Scientist: The target is an MmcQ/YjbR family DNA-binding protein from Actinomycetes: MTGWGEQDRRAAEERLRTIVADLPGTSAEESHGHVGFFVRGKRFAWLLVNHHDDGRLAVWVKAPPGEQEALVSSAPEHYFVPPYLGTRGWLGVRLDGEPDWGEITGLLDQGWRLNAGSRLRAELDS

The starting binder is a nanobody: QWQLVESGGGLVQAGGSLRLSCTASGFRFRRNPTGWYRQTAGNEREWVAFILISGIAKYADSVEGRFTISRDNAKNTVYLQMNSLKPEDTAVYYCAANIIDDEDDEWVQYWGQGTPVTVSS

The predicted pose of the binder on its target:
Amino acid sequence: MTGWGEQDRRAAEERLRTIVADLPGTSAEESHGHVGFFVRGKRFAWLLVNHHDDGRLAVWVKAPPGEQEALVSSAPEHYFVPPYLGTRGWLGVRLDGEPDWGEITGLLDQGWRLNAGSRLRAELDS
Amino acid sequence: QWQLVESGGGLVQAGGSLRLSCTASGFRFRRNPTGWYRQTAGNEREWVAFILISGIAKYADSVEGRFTISRDNAKNTVYLQMNSLKPEDTAVYYCAANIIDDEDDEWVQYWGQGTPVTVSS
Repeated sequence: MTGWGEQDRRAAEERLRTIVADLPGTSAEESHGHVGFFVRGKRFAWLLVNHHDDGRLAVWVKAPPGEQEALVSSAPEHYFVPPYLGTRGWLGVRLDGEPDWGEITGLLDQGWRLNAGSRLRAELDS
Repeated sequence: QWQLVESGGGLVQAGGSLRLSCTASGFRFRRNPTGWYRQTAGNEREWVAFILISGIAKYADSVEGRFTISRDNAKNTVYLQMNSLKPEDTAVYYCAANIIDDEDDEWVQYWGQGTPVTVSS
């Protein structure tokens, strides 16, 4: 059983905000205890806190083709198909427990790259 | 424009090893997620291994502990080291990478032509 509380939620949010702030052109918007992360006005990641009483602390991230299937099949205790966006290839990543923040940093980079456009990607890659 | 070229396949006895290579031109593996897939006769392609942009590797249950995916950013090459090979590993192995099409801001998955691997008993 994975338990988490408000302290865990705050720590995860702070880690995500720090990672995303290093990605050019990003913003964050809090609504109803959840935090959306955007670039060029498009959401690429979404911190979901106990979404519809699912008991999870998770980030949903836009993922490239094949990645949702690979990660969910190899580690279903850490990854899941999120509602609404799962049919569009988004990946749910549990933050409750001991997540691998190096892996999450890479996943956020991927989601950001899709929405960022070539100019912002070149800025980061320079 | 973008190319993926697999190599390293061949015939090997059960228990043996092979190293597959996938070299890219026109884009960098460092920034584009890449995986290995395989296809046996009469079946759909199945995922074998994936390397995230972070460099973290993930494997299908059937190959975990025997196969290792790695990336050499200087050579722009992704490898699949296949050890303790079994006859059921016989397949055509494909490298696939996800590249963003700048005009449409969409991931596009590109595939190599495949490299056949035969494992004899």

Where do they meet?

Colleague: Mostly on target helices carrying E67, L71, E103, Q110, R113 and R121, and on the target loop containing P64 and P65. The binder's CDR2 covers the acidic E67 and E103, while its CDR3 covers the prolines and reaches the arginines. Numbering is sequential along each chain, not an antibody scheme. All structures and binding effects here are predictions, not measurements.

Scientist: What does L52H/I100D do? Binder L52 lies against target E67, E103 and L107, and binder I100 against target R113 and R121.

Colleague: That variant is predicted to bind much more weakly than the start, with no reliable placement on the target. Losing hydrophobic packing in both loops may be responsible, but the mutations can't be judged separately.

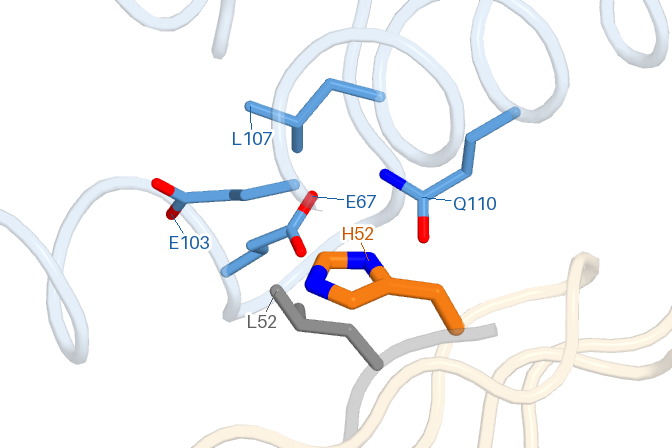
Binder L52H near target E67, E103 and L107, with the old side chain gray, the new one orange and target residues blue. Only one of the repeated predictions is pictured each time, with dashes for its possible hydrogen bonds; the discussion ignores those that don't recur across predictions.

Scientist: And I53L/D102Q/D105W? Binder I53 touches target Q110, while the CDR3 aspartates D102 and D105 form salt bridges with target R121 and R40, respectively.

Colleague: Predicted binding is about the same, so the start stays. Binder L53 still touches target Q110, Q102 only grazes target S118 and R121, and W105 rests on target R40, N115 and G117. New packing may offset the lost salt bridges.

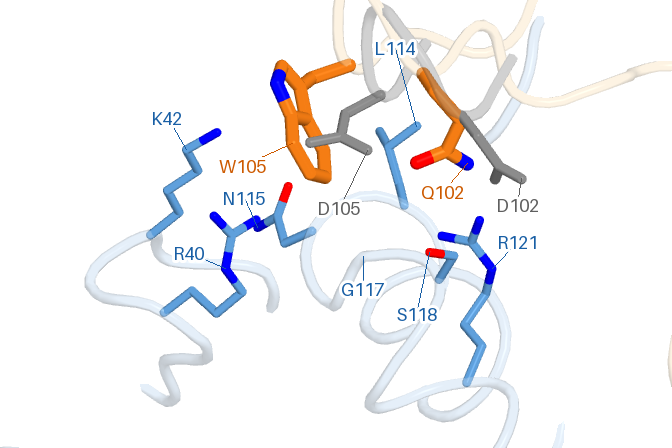
Binder D105W/D102Q with target R40, N115, G117, S118 and R121.

Scientist: What about F50L/N98Y? Binder F50 contacts target E67, and N98 sits on target P64, hydrogen-bonding to the backbone of P65.

Colleague: It is predicted to bind more weakly. Those contacts all survive, and binder Y98 adds packing against target P65, so the contacts don't explain the loss.

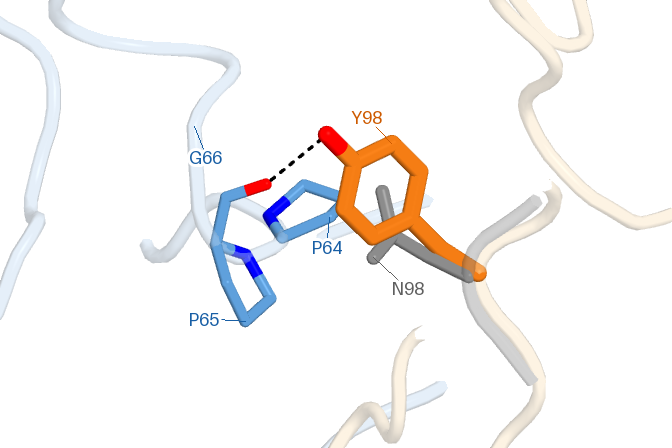
Binder N98Y beside target P64, P65 and G66.

Scientist: In CDR2, binder K58 leans on target L71 and pairs with target E103. How does K58R fare?

Colleague: Predicted binding is essentially unchanged, and lysine stays. Arginine keeps the packing and the salt bridge, suggesting that either long, positive side chain serves.

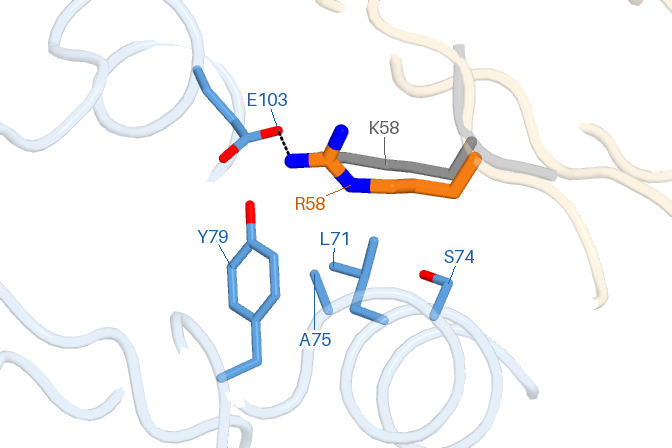
Binder K58R with target L71, Y79 and E103.

Scientist: What about L52I alone, where the binder's leucine meets target E67, E103 and L107?

Colleague: It is predicted to bind about as tightly as the start and isn't kept. Isoleucine retains those neighbors and adds target L71, so the site seems to tolerate different branching.

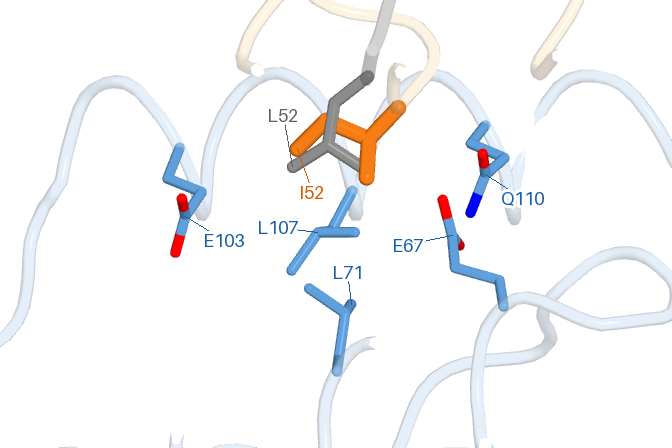
Binder L52I among target E67, L71, E103 and L107.

Scientist: Binder W107, in CDR3, nestles against target P64, P65, Q110 and L114. What happens with W107Y?

Colleague: The variant is predicted to bind more weakly. Tyrosine still contacts the target prolines and L114, but trades packing against Q110 for a hydrogen bond to its backbone. The smaller ring probably fills the space between loop and helix less well.

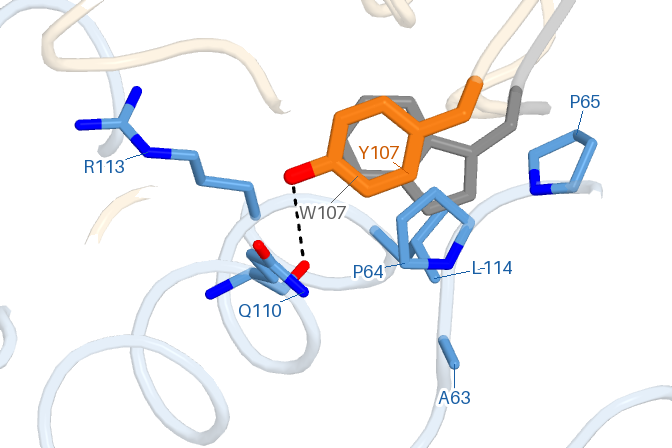
Binder W107Y with target P64, P65, Q110 and L114.

Scientist: And W107M, replacing that same tryptophan?

Colleague: With methionine, the binder is predicted to bind much more weakly, and no dependable complex emerges. Aromatic faces stack well on prolines, which may be why a flexible chain does worse here than tyrosine.

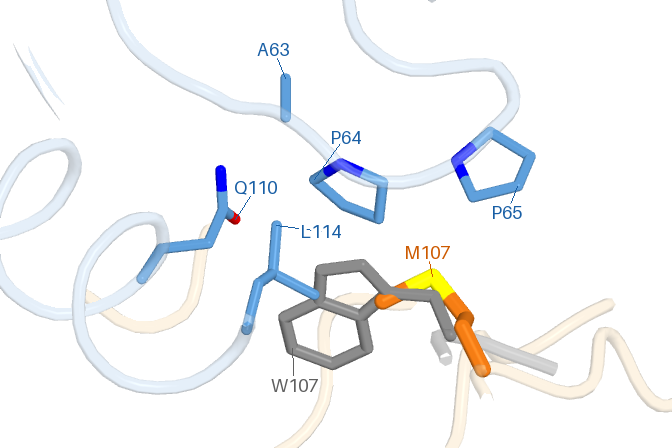
Binder W107M near target P64, P65, Q110 and L114.

Scientist: K58N/I100W changes the binder's lysine at target L71 and E103, and its isoleucine at target R113 and R121. What follows?

Colleague: This one is predicted to bind much more weakly, and its position on the target is uncertain. Asparagine cannot form the salt bridge, and tryptophan may be too bulky; either could be responsible.

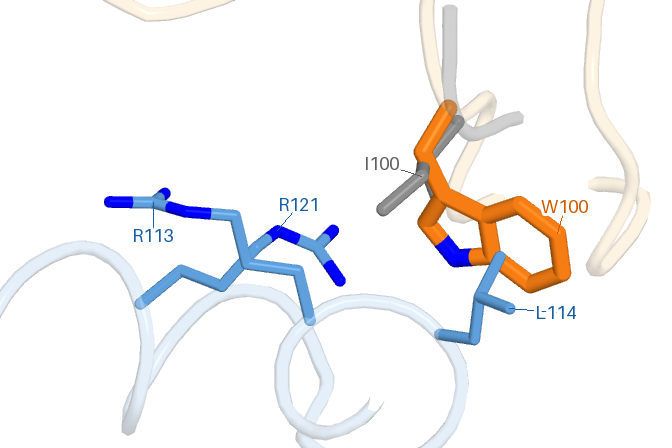
Binder I100W with target R113, L114 and R121.

Scientist: What does D105S do, given the binder aspartate's salt bridge with target R40?

Colleague: It is predicted to bind more tightly and becomes the best design so far. Serine hydrogen-bonds to target K42, while binder F50 gains contact with target A70, and binder I100 with target L114. A small, neutral side chain may let CDR3 settle without the cost of stripping water from a charge.

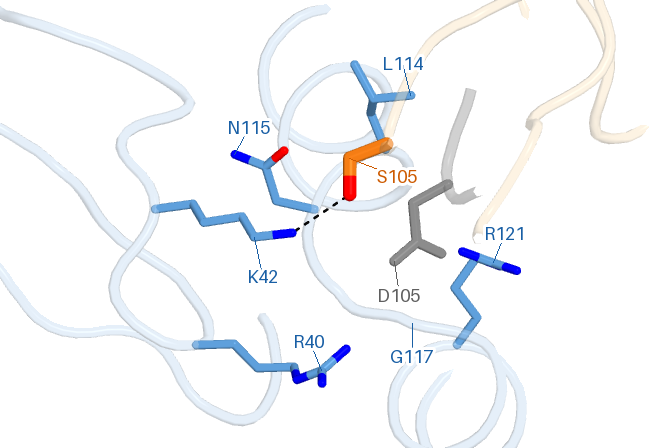
Binder D105S near target R40, K42 and L114.

Scientist: On that background, what about I56R/K58H/E106Y? Binder I56 and K58 both meet target E103, K58 also touches target L71, and binder E106 just brushes target L114.

Colleague: Predicted binding hardly moves, so these aren't carried forward. Binder R56 forms salt bridges with target D100 and E103. H58 stays against target L71 and hydrogen-bonds to S74 and E103, while binder Y106 remains peripheral. The charge pairing may simply have moved between binder positions.

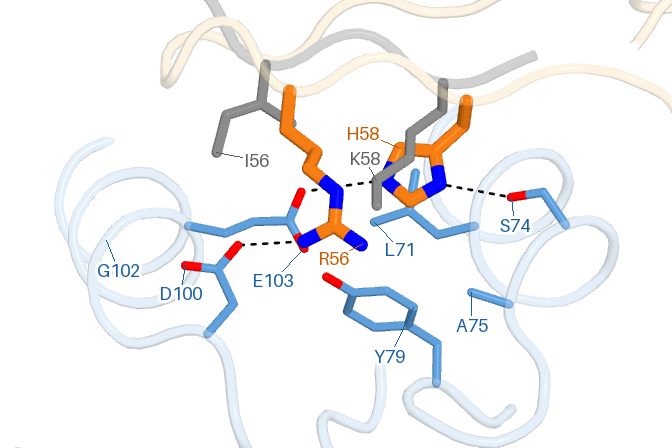
Binder K58H/I56R with target L71, S74, D100 and E103.

Scientist: And R31Q/S54R/W107K? In CDR1, binder R31 pairs with target D125 but lies near the like-charged target R113. Binder S54 skims target G106, and W107 occupies the proline site.

Colleague: The combination is predicted to bind much more weakly. The binder shifts, losing its D102 salt bridge and S105 hydrogen bond. Its Q31 touches target R113 and its R54 pairs with target D109, but K107 scarcely reaches target P65. Given the single mutations at 107, losing tryptophan is a likely contributor.

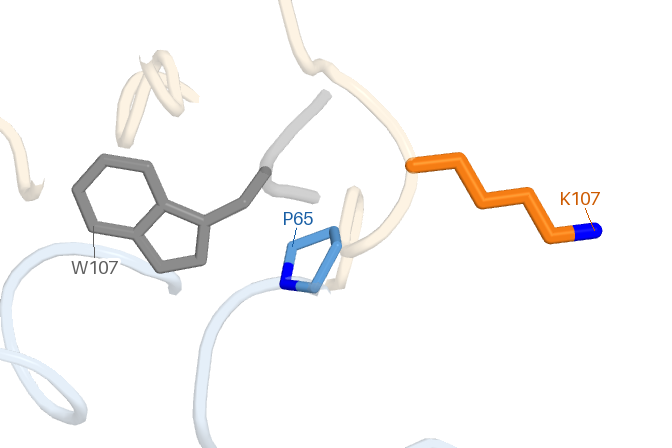
Binder W107K near target P65, with the old binder laid onto the new pose.

Scientist: What about D102Q/Q109H? Binder D102 pairs with target R121, and binder Q109 rests against target P65.

Colleague: That variant is predicted to bind more weakly. Histidine keeps the proline contact, but binder Q102 makes only glancing contact with target S118 and R121. The lost salt bridge may matter, although D102Q was tolerated alongside other mutations earlier.

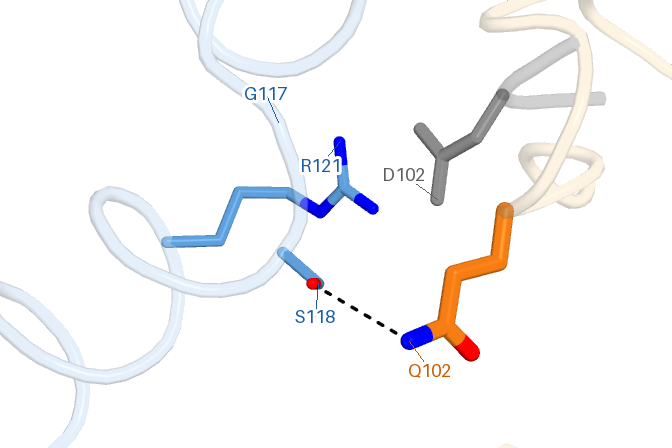
Binder D102Q beside target G117, S118 and R121.

Scientist: Binder E106 has only marginal contact with target L114. What does E106L do?

Colleague: With leucine, the design is predicted to bind more weakly. The contact stays marginal, so the interface offers no clear explanation.

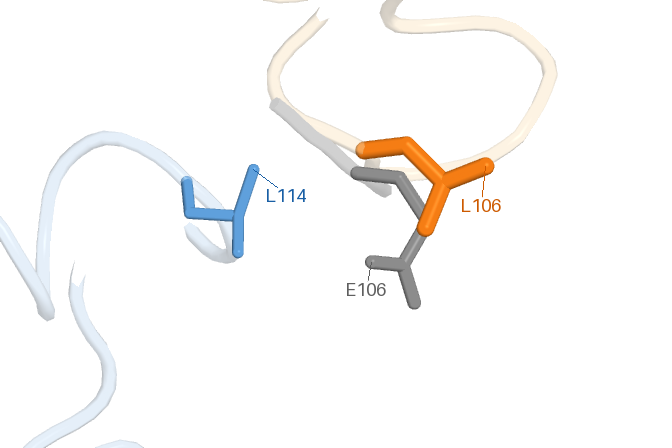
Binder E106L beside target L114.

Scientist: How about R31Y/I56S? Binder R31 sits by target D125 and R113, and I56 lies against target E103.

Colleague: This pair is predicted to bind more tightly, and joins D105S in the best design so far. Binder Y31 lies against target R113 and D125, and S56 adds a hydrogen bond to target E103. Relief of repulsion between the arginines, a polar partner for the glutamate, or both could explain it.

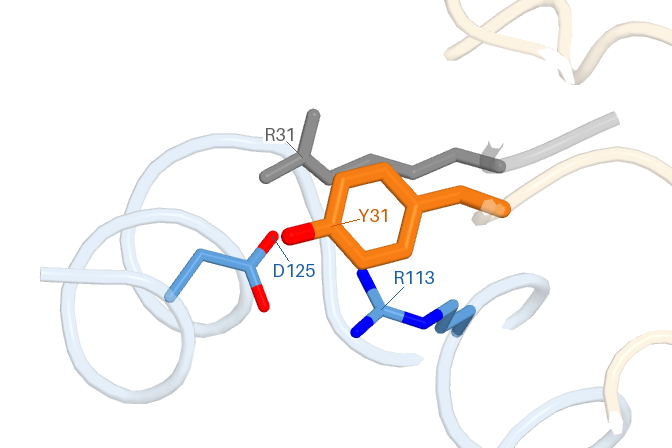
Binder R31Y with target R113 and D125.

Scientist: Then T34N/S105D? Binder T34 has no consistent target contact, and S105 hydrogen-bonds to target K42.

Colleague: It is predicted to bind more weakly, even though the restored aspartate forms a salt bridge with target K42. That fits the earlier preference for serine, though T34N could contribute.

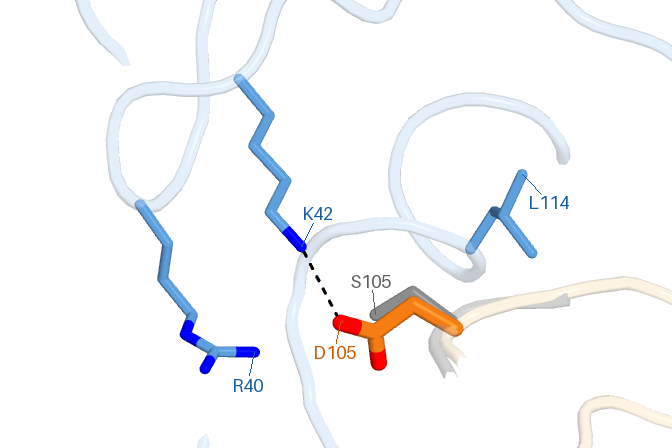
Binder S105D near target R40, K42 and L114.

Scientist: What about S56M/N98D/D102T? Binder S56 hydrogen-bonds to target E103, N98 touches target P64 and bonds to the P65 backbone, and D102 pairs with target R121.

Colleague: The variant is predicted to bind much more weakly. Binder M56 and D98 keep packing but lose those hydrogen bonds, and T102 makes no lasting contact. Binder L52 and S105 lose contacts too. The missing polar interactions probably add up, and a charge against the prolines may be costly.

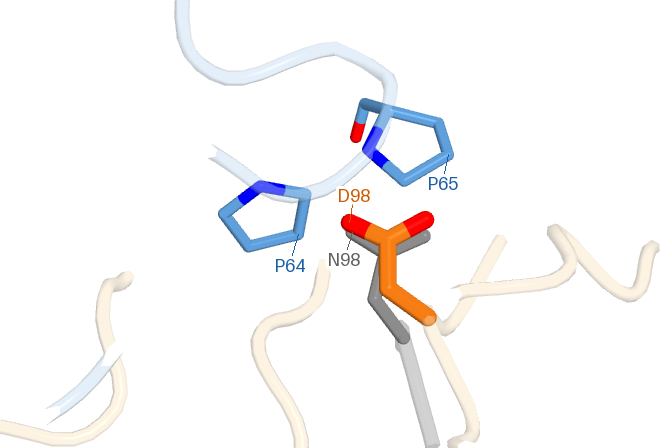
Binder N98D beside target P64 and P65.

Scientist: And N32S/L52R/S56D? Binder N32 has no regular target partner, L52 now touches target E67, L71 and E103, and S56 bonds to target E103.

Colleague: It is predicted to bind more tightly, making it the best design so far. Binder R52 forms salt bridges with target E67 and E103 and lies along target L107 and Q110. Binder S32 stays uninvolved, D56 hardly reaches target E103, and N98 loses its hydrogen bond, while the I53 backbone gains one to target Q110. Arginine plausibly combines leucine-like packing with a complementary charge, but its effect isn't isolated.

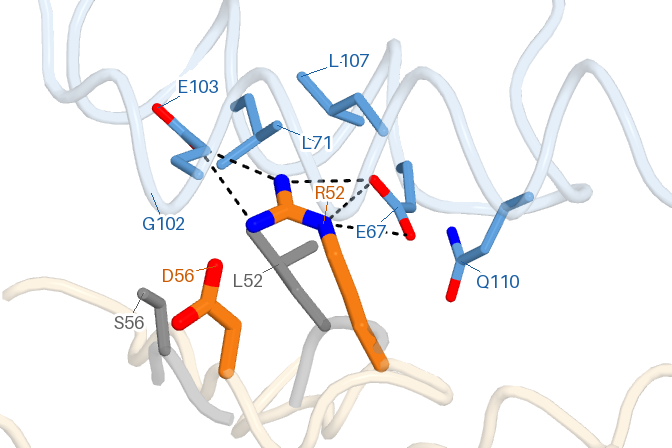
Binder L52R/S56D with target E67, E103, L107 and Q110.

Scientist: What does F50D/I53P/D56Y do? Binder F50 covers target E67, A70 and L71, I53 touches and hydrogen-bonds to target Q110, and D56 skims target E103.

Colleague: That design is predicted to bind much more weakly, with no trustworthy bound arrangement. Aspartate would replace a hydrophobic ring with negative charge near target E67, and proline may distort CDR2, but the individual effects are unknown.

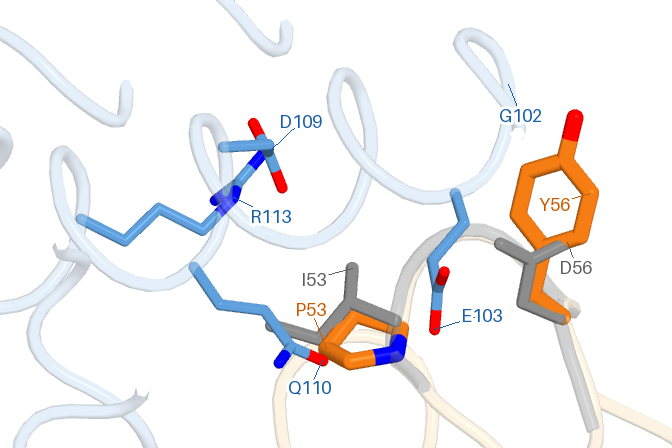
Binder I53P/D56Y near target E103 and Q110, with the variant laid onto the earlier design's pose.

Scientist: Which design is best overall?

Colleague: The one carrying R31Y/N32S/L52R/I56D/D105S. It is predicted to bind much more tightly than the start, with a confidently modelled interface: QWQLVESGGGLVQAGGSLRLSCTASGFRFRYSPTGWYRQTAGNEREWVAFIRISGDAKYADSVEGRFTISRDNAKNTVYLQMNSLKPEDTAVYYCAANIIDDEDSEWVQYWGQGTPVTVSS

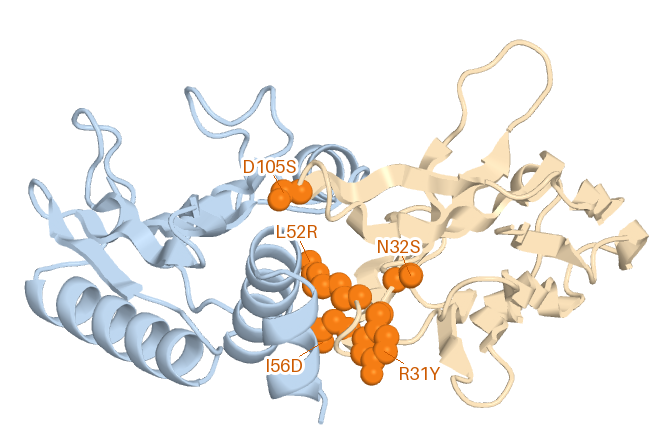
The final complex, with the target pale blue, the binder pale orange and side chains that differ from the start as orange spheres.

Scientist: So what does this target want from a binder?

Colleague: The predictions favor a large aromatic at binder position 107, against target P64, P65, Q110 and L114, with tryptophan the best of those tried. They also favor small, neutral serine over aspartate at binder 105, near target K42. Both preferences rest on single mutations.

Around target E67 and E103, they favor long, positive side chains that can also pack: lysine or arginine at binder 58 and, judging from a combined change, arginine at 52. Combined changes also suggest tyrosine at binder 31 near target R113, hydrophobic F50, I53 and I100 on the binder, neutral N98 against the target prolines, and acidic D102 facing target R121.

The predictions argue against shrinking binder W107 or placing leucine at 106 and, less certainly, against acids at 50, 98 or 100, histidine at 52 and proline at 53. A salt bridge alone doesn't ensure tighter predicted binding; the favored designs match charges while keeping the hydrophobic packing.